# Side-chain changes in a nanobody designed against a Campylobacter RloB family protein

Target, a Campylobacter RloB family protein (possibly a single domain): MNKKTKPNVQIWCEGKTEEDYFNSLFKHLNYNNIKIDVKNLKNNNSYKNILYKIEKAPYVDKLIIVMDLDRAKHDTNELKILEKLIKHIKKSQDKHLFLTLDDF

Starting nanobody, numbered sequentially rather than by an antibody scheme: QVQLQESGGGSVQAGGSLRLSCVASGSGLIVPMMDWYRQAPGKQRELVAGISKTGDIEYGDFVKGRFTISRDNAKNTVYLQMDSLKPEDTAVYYCAAYLTGSGRFLRLYWGHGTQVTVSS

In silico complex, binder last:
């Protein structure tokens, strides 16, 4: 009998604080039926770099992108890039964009 | 709380025109993208037109210049001018927007839909 692989979920986040939060959260929740991989984007966390990465080849069951919305609120050029990112993601069933309004 | 409110649907003879409107309401909204979709009975929902806050526009292939999307950013309102309507344009038309709600996350929201009926 061929085994069924667990759904694979990637979470892309902007920095160490978010990475530690998600890793701690998922360890605490003890998910057994989903493979979760948290990636810290650090220096590659601009909307432009995210759009480039998505266009190249995200091959996971679900991709969750957690990014700061404040850049788009204050910079029209950043807003234009965010709009392209949204245009790409809205055509997908496997990618989800979560933008936060907070900073620490 | 976030609400999408469509208006302008109705019945028209083939060759006629209709203008749909959709208002996104809520406090502190950021609405990077507003779209119109449609769904006819027995068919999948399909993109009719989309417009970004900065003015980038796209249309579904079936539109072929008959429909025009526009947007009033000050009112967070999107419009769809539909000209040269055909019976095959008969469908429920849905407003969809990528926007913030009462939470902190930018999400895709859907209106309740408005019926467009085009008679031969």

All structures and outcomes below were computed from a structural model and remain unverified by measurement.

## Serine in place of Pro32, isoleucine in place of Asp56, methionine in place of Glu58

Following these changes, the complex was predicted to be far less stable than with the starting design, which remained the template. Pro32 in CDR1 had rested against target Ile86. In CDR2, Asp56 had formed a salt bridge with target Lys87, and Glu58 with Lys87, Lys90 and Lys91. The variant could not be placed reliably, possibly because hydrophobic residues cannot pair with these lysines.

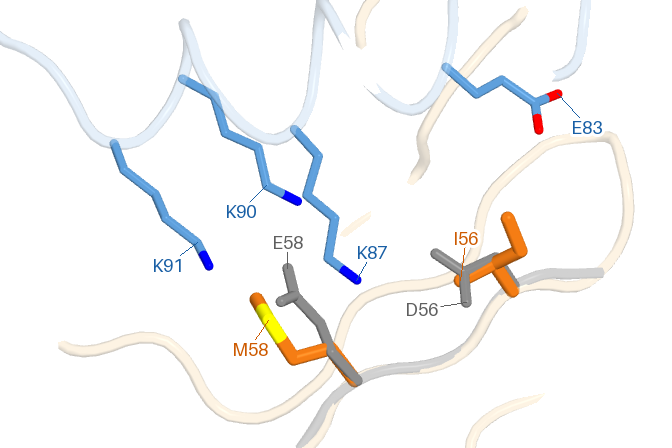
Methionine in place of Glu58 and isoleucine in place of Asp56, overlaid on the earlier pose near target Lys87, Lys90 and Lys91 (old side chains gray, new orange, target blue). Dashes in these pictures mark polar contacts in a single prediction; the text follows the consensus of the predictions, so the two can differ.

## Arginine in place of Pro32, tryptophan in place of Glu58 and Tyr98

This mutant was classified by the model as strongly affinity-reducing and was discarded. Pro32 and CDR3 residue Tyr98 had both contacted target Ile86. No dependable pose emerged. Crowding around Ile86 and loss of the binder's Glu58 salt bridges were both plausible causes.

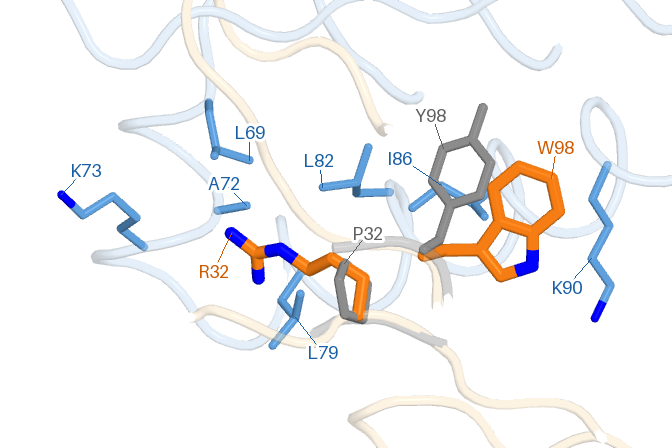
Tryptophan in place of Tyr98 and arginine in place of Pro32, overlaid on the earlier pose near target Leu82, Ile86 and Lys90.

## Aspartate in place of Ile30, threonine in place of Ile57

With these changes, engagement with the target was expected to be impaired, and the template was kept. Ile30 in CDR1 had lain against target Leu69 and Lys73, whereas Ile57 in CDR2 had made no lasting contact. The variant's placement was uncertain. A carboxylate may have suited the leucine poorly, despite the nearby lysine.

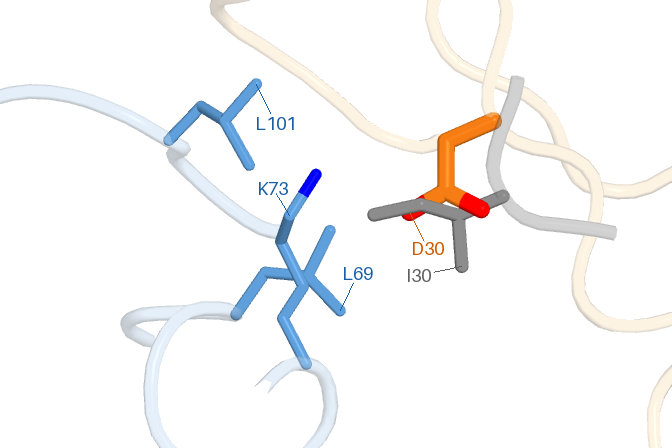
Aspartate in place of Ile30, with target Leu69, Lys73 and Leu101.

## Aspartate in place of Ser52, phenylalanine in place of Leu106

Against the template, this pair was predicted to give a far poorer binder and was dropped. Ser52 in CDR2 had hydrogen-bonded to target Glu83, and Leu106 in CDR3 had touched target Ile86 and Leu99. No reliable complex was obtained. Aspartate could have repelled Glu83, and the ring may have fitted poorly.

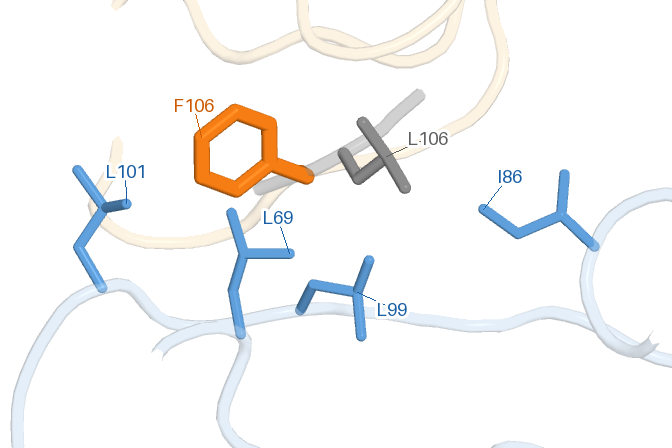
Phenylalanine in place of Leu106, with target Leu69, Ile86, Leu99 and Leu101.

## Tyrosine in place of Ile30, leucine in place of Lys53

The computed effect on binding was favorable, and this variant became the template. Tyr30 retained the contacts with target Leu69 and Lys73. Leu53 in CDR2 kept both the contact with target Leu79 and the backbone hydrogen bond to Glu83. With partners unchanged, the gain may have come from a broader ring at position 30, a better nonpolar match at 53, or both.

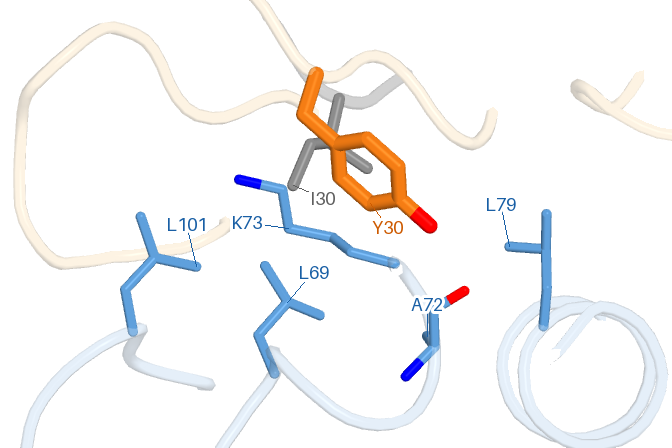
Tyrosine in place of Ile30, with target Leu69, Ala72, Lys73 and Leu79.

## Leucine in place of Phe105

Following this CDR3 change, the modelled complex was about equally stable, so the template stood. Phenylalanine had lain against target Phe98 and Thr100, whereas leucine only grazed Leu99 and Thr100. Binder Glu58 also lost its packing against Lys87. The ring apparently contributed little in this pose.

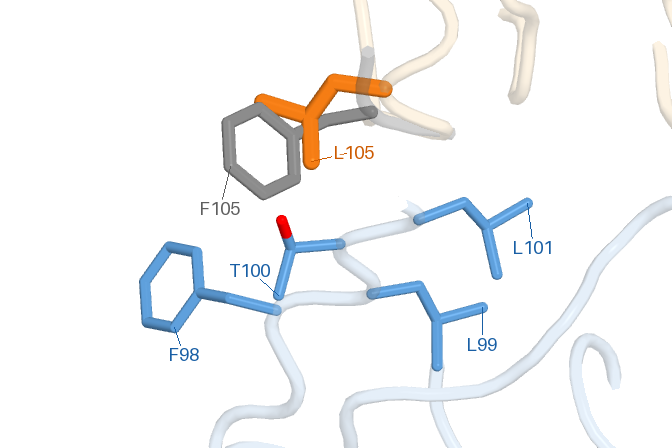
Leucine in place of Phe105, with target Phe98, Leu99 and Thr100.

## Methionine in place of Tyr30, glycine in place of Pro32 and Thr54

This mutant was predicted to be affinity-reducing and was not retained. The binder moved, and Met30 touched target Leu101 instead of Leu69 and Lys73. Gly32 lost contact with Ile86. In CDR2, Gly54 kept the backbone hydrogen bond to target Glu83 but lacked threonine's side-chain bond to it and its packing against Leu79, Lys80 and Glu83.

Binder Asp56 lost its salt bridge to Lys87, and Glu58 lost its bridge to Lys90 while gaining one to Lys87. New contacts from binder Leu53 to Ile86 and Tyr98 to Leu99 apparently did not compensate.

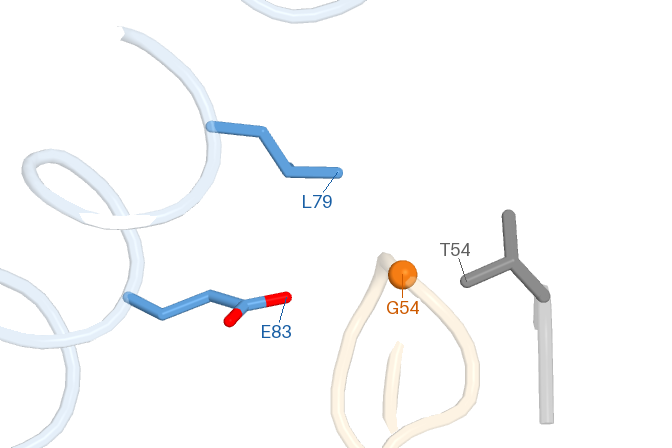
Glycine in place of Thr54 near target Leu79 and Glu83, with the old binder overlaid on the new pose.

## Serine in place of Asp35, phenylalanine in place of Leu53

With this pair, engagement was expected to be severely impaired, and the template was unchanged. Asp35 in CDR1 had formed a salt bridge with target Lys90, which neutral serine could not reproduce. The model found no convincing placement, and any effect of the ring beside target Leu79 could not be separated.

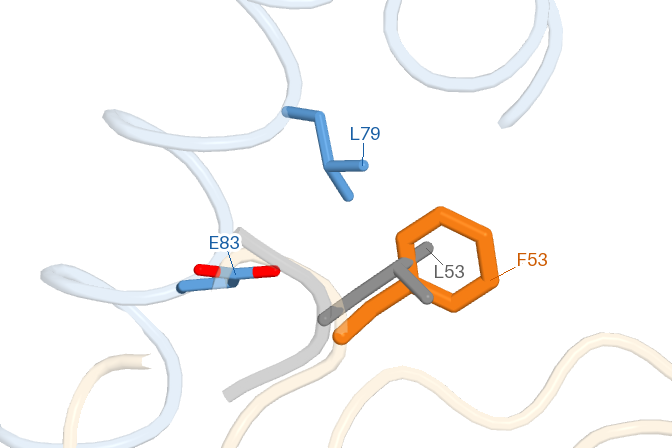
Phenylalanine in place of Leu53, with target Leu79 and Glu83.

## Glycine in place of Asp35

Against the template, this change alone was predicted to leave a far poorer binder and was rejected. The variant had no reliable pose. Together with the serine result, this suggested that the salt bridge to target Lys90 was an anchor, although glycine may also have loosened the backbone.

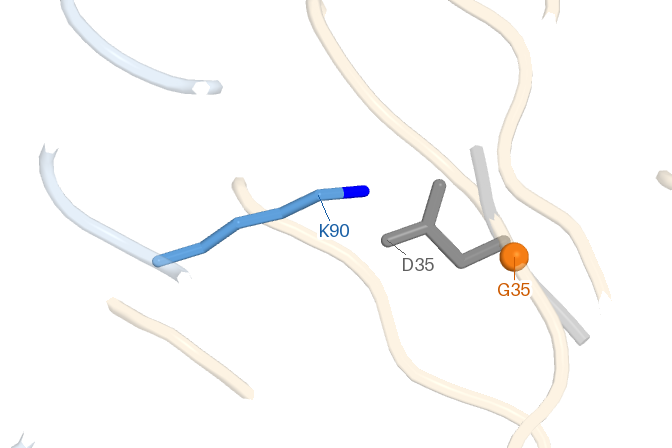
Glycine in place of Asp35, with target Lys90.

## Leucine in place of Tyr30, aspartate in place of Pro32, phenylalanine in place of Leu106

The computed effect was strongly unfavorable, and the template was retained. The original residues had covered target Leu69, Lys73, Ile86 and Leu99, whereas the variant could not be positioned with confidence. A charge beside Ile86 may have been costly, and phenylalanine at position 106 again accompanied a large loss.

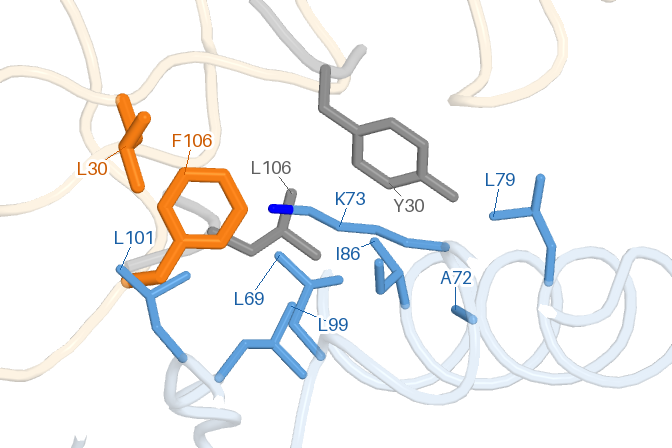
Phenylalanine in place of Leu106 and leucine in place of Tyr30, with target Leu69, Lys73, Ile86 and Leu99.

## Phenylalanine in place of Tyr30, threonine in place of Tyr98, glycine in place of Arg104

Following these changes, the complex was predicted to be more stable, and the variant became the template. The binder settled differently. Phe30 kept target Leu69 and Lys73 and also reached Leu79, Leu82 and Leu99, a leucine-rich surface suited to a ring without a hydroxyl. Thr98 kept Ile86 but gave up Lys90. In CDR3, Arg104 had touched the target's Phe104, whereas Gly104 formed a backbone-to-backbone hydrogen bond with strand residue Leu99.

Binder Met33 gained contact with Lys87, and Phe105 with Ile64 and His96. Glu58 lost its Lys87 packing and its salt bridges to Lys90 and Lys91, suggesting that these were dispensable in the new pose. No single change could be credited.

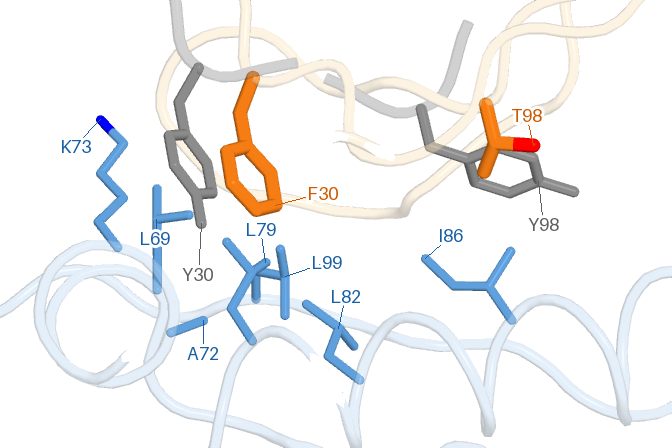
Phenylalanine in place of Tyr30 and threonine in place of Tyr98, with target Leu69, Leu79, Leu82, Ile86 and Leu99.

## Histidine in place of Leu53, lysine in place of Thr54, isoleucine in place of Phe105

The model classed this mutant as strongly affinity-reducing, and it was set aside. Leu53 and Thr54 had engaged target Leu79 and Glu83, while Phe105 had covered Ile64, His96 and Phe98. No dependable pose remained. Although opposite in charge to Glu83, the long lysine probably could not mimic threonine's close hydrogen bond, but the other changes may also have contributed.

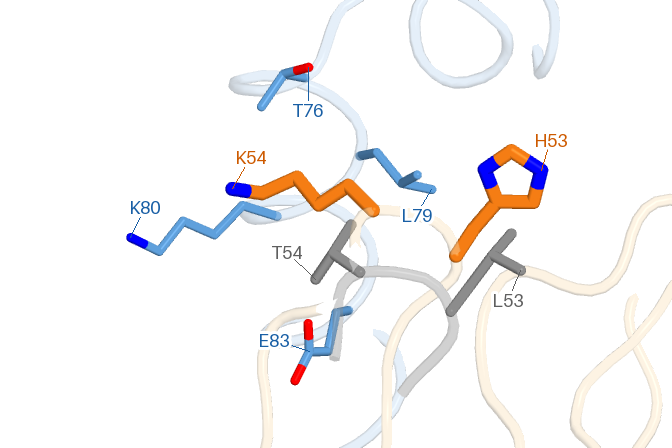
Lysine in place of Thr54 and histidine in place of Leu53, with target Leu79, Lys80 and Glu83.

## Glycine in place of Pro32, serine in place of Leu106

With these changes, engagement was expected to be greatly impaired, so the template stayed. Pro32 had touched target Ile86. Leu106 had nestled among Leu82, Ile86, Leu97 and Leu99, with a backbone hydrogen bond to Leu97. The variant's position was unresolved, plausibly because both smaller residues left hydrophobic surface uncovered.

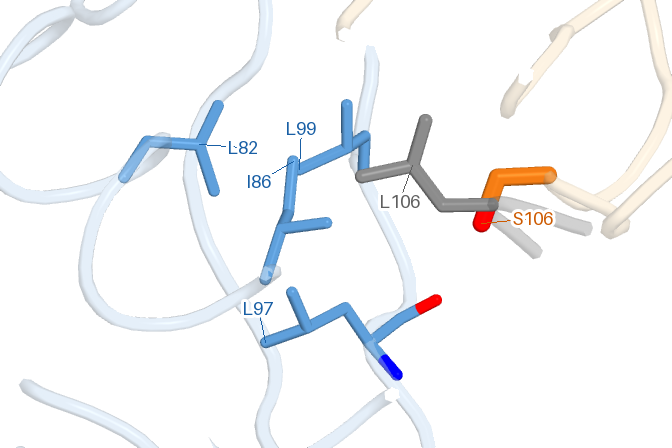
Serine in place of Leu106, overlaid on the earlier pose near target Leu82, Ile86, Leu97 and Leu99.

## Threonine in place of Ser52

Against the template, this change was predicted to leave binding essentially unchanged, and serine was kept. Both residues touched and hydrogen-bonded to target Glu83. The hydroxyl appeared to be what mattered, and the extra methyl group added no partner.

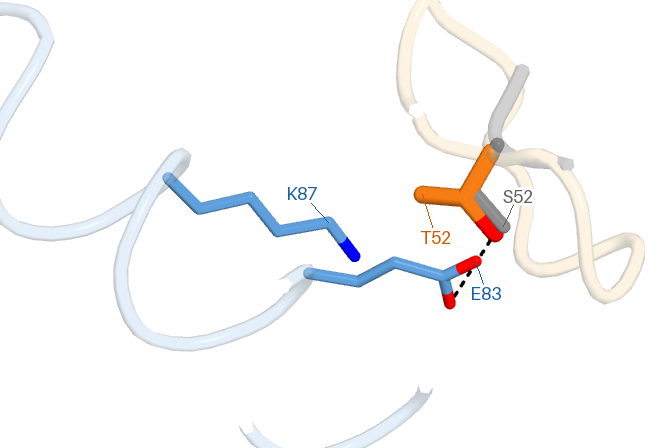
Threonine in place of Ser52, with target Glu83 and Lys87.

## Serine in place of Thr98

The computed effect was favorable, and this variant became the template. Threonine had pressed against target Ile86, whereas serine only brushed Ile86 and Lys90. Binder Met33 gained contact with Glu83, and Leu106 lost contact with Leu99. These contacts did not clearly explain the gain, although a smaller residue may have eased crowding.

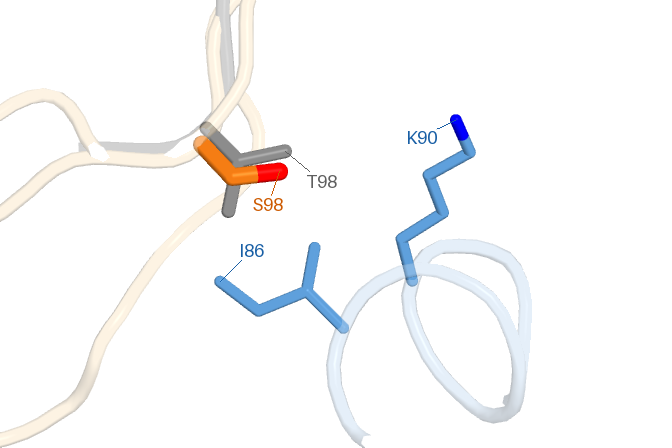
Serine in place of Thr98, with target Ile86 and Lys90.

## Phenylalanine in place of Pro32, glutamate in place of Asp56

Following these changes, the complex was predicted to be less stable, and the template was kept. Phe32 added target Leu69, Leu79 and Leu99 to proline's partners, Leu82 and Ile86. However, binder Phe30 lost Leu79, Leu82 and Leu99, suggesting that the rings competed for one surface. Glu56 lost the salt bridge to Lys87 and only skimmed Glu83.

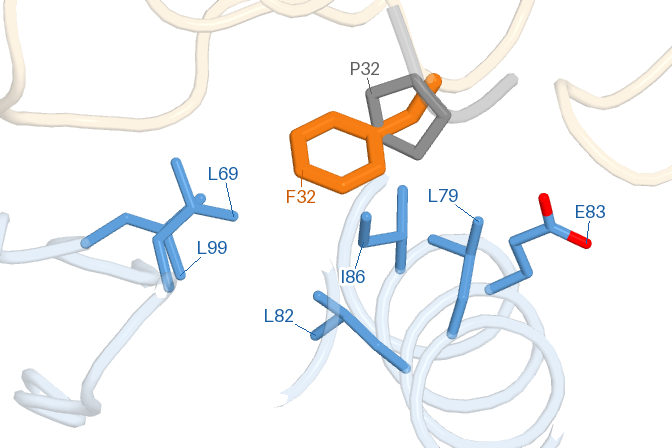
Phenylalanine in place of Pro32, with target Leu69, Leu79, Leu82, Ile86 and Leu99.

## Final design and predicted preferences of the target

The best design carried phenylalanine in place of Ile30, leucine in place of Lys53, serine in place of Tyr98 and glycine in place of Arg104. It was predicted to bind far better than the starting nanobody, with moderate confidence in the interface.

Final nanobody: QVQLQESGGGSVQAGGSLRLSCVASGSGLFVPMMDWYRQAPGKQRELVAGISLTGDIEYGDFVKGRFTISRDNAKNTVYLQMDSLKPEDTAVYYCAASLTGSGGFLRLYWGHGTQVTVSS

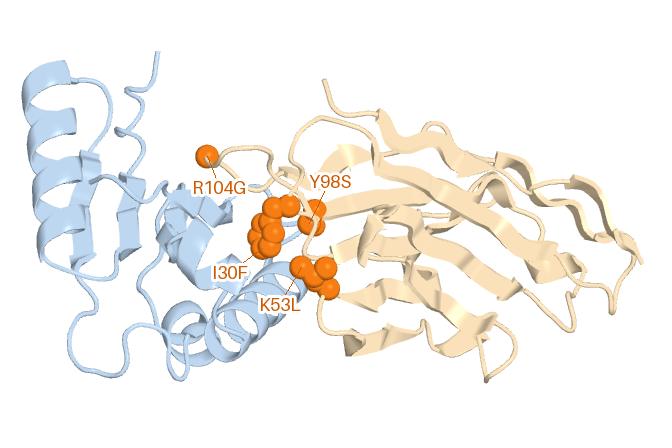
The final complex, with the target pale blue, the binder pale orange and side chains differing from the start as orange spheres.

The predictions favored nonpolar cover for the target's helices: phenylalanine at binder position 30 over the leucine cluster, Leu53 against Leu79, and Pro32, Met33 and Leu106 around Ile86. Along the target's strands, they favored backbone hydrogen bonds from Gly104 to Leu99 and from Leu106 to Leu97, with Phe105 alongside. A small residue was preferred at position 98.

The favored polar partners were small hydroxyl side chains at positions 52 and 54 for target Glu83, Asp56 for Lys87 and, most clearly, Asp35 for Lys90. The predictions argued against removing Asp35. They also disfavored replacing Pro32, Thr54, Asp56 or Leu106, or placing aspartate at position 30 or 52, although those changes were tested only in combination.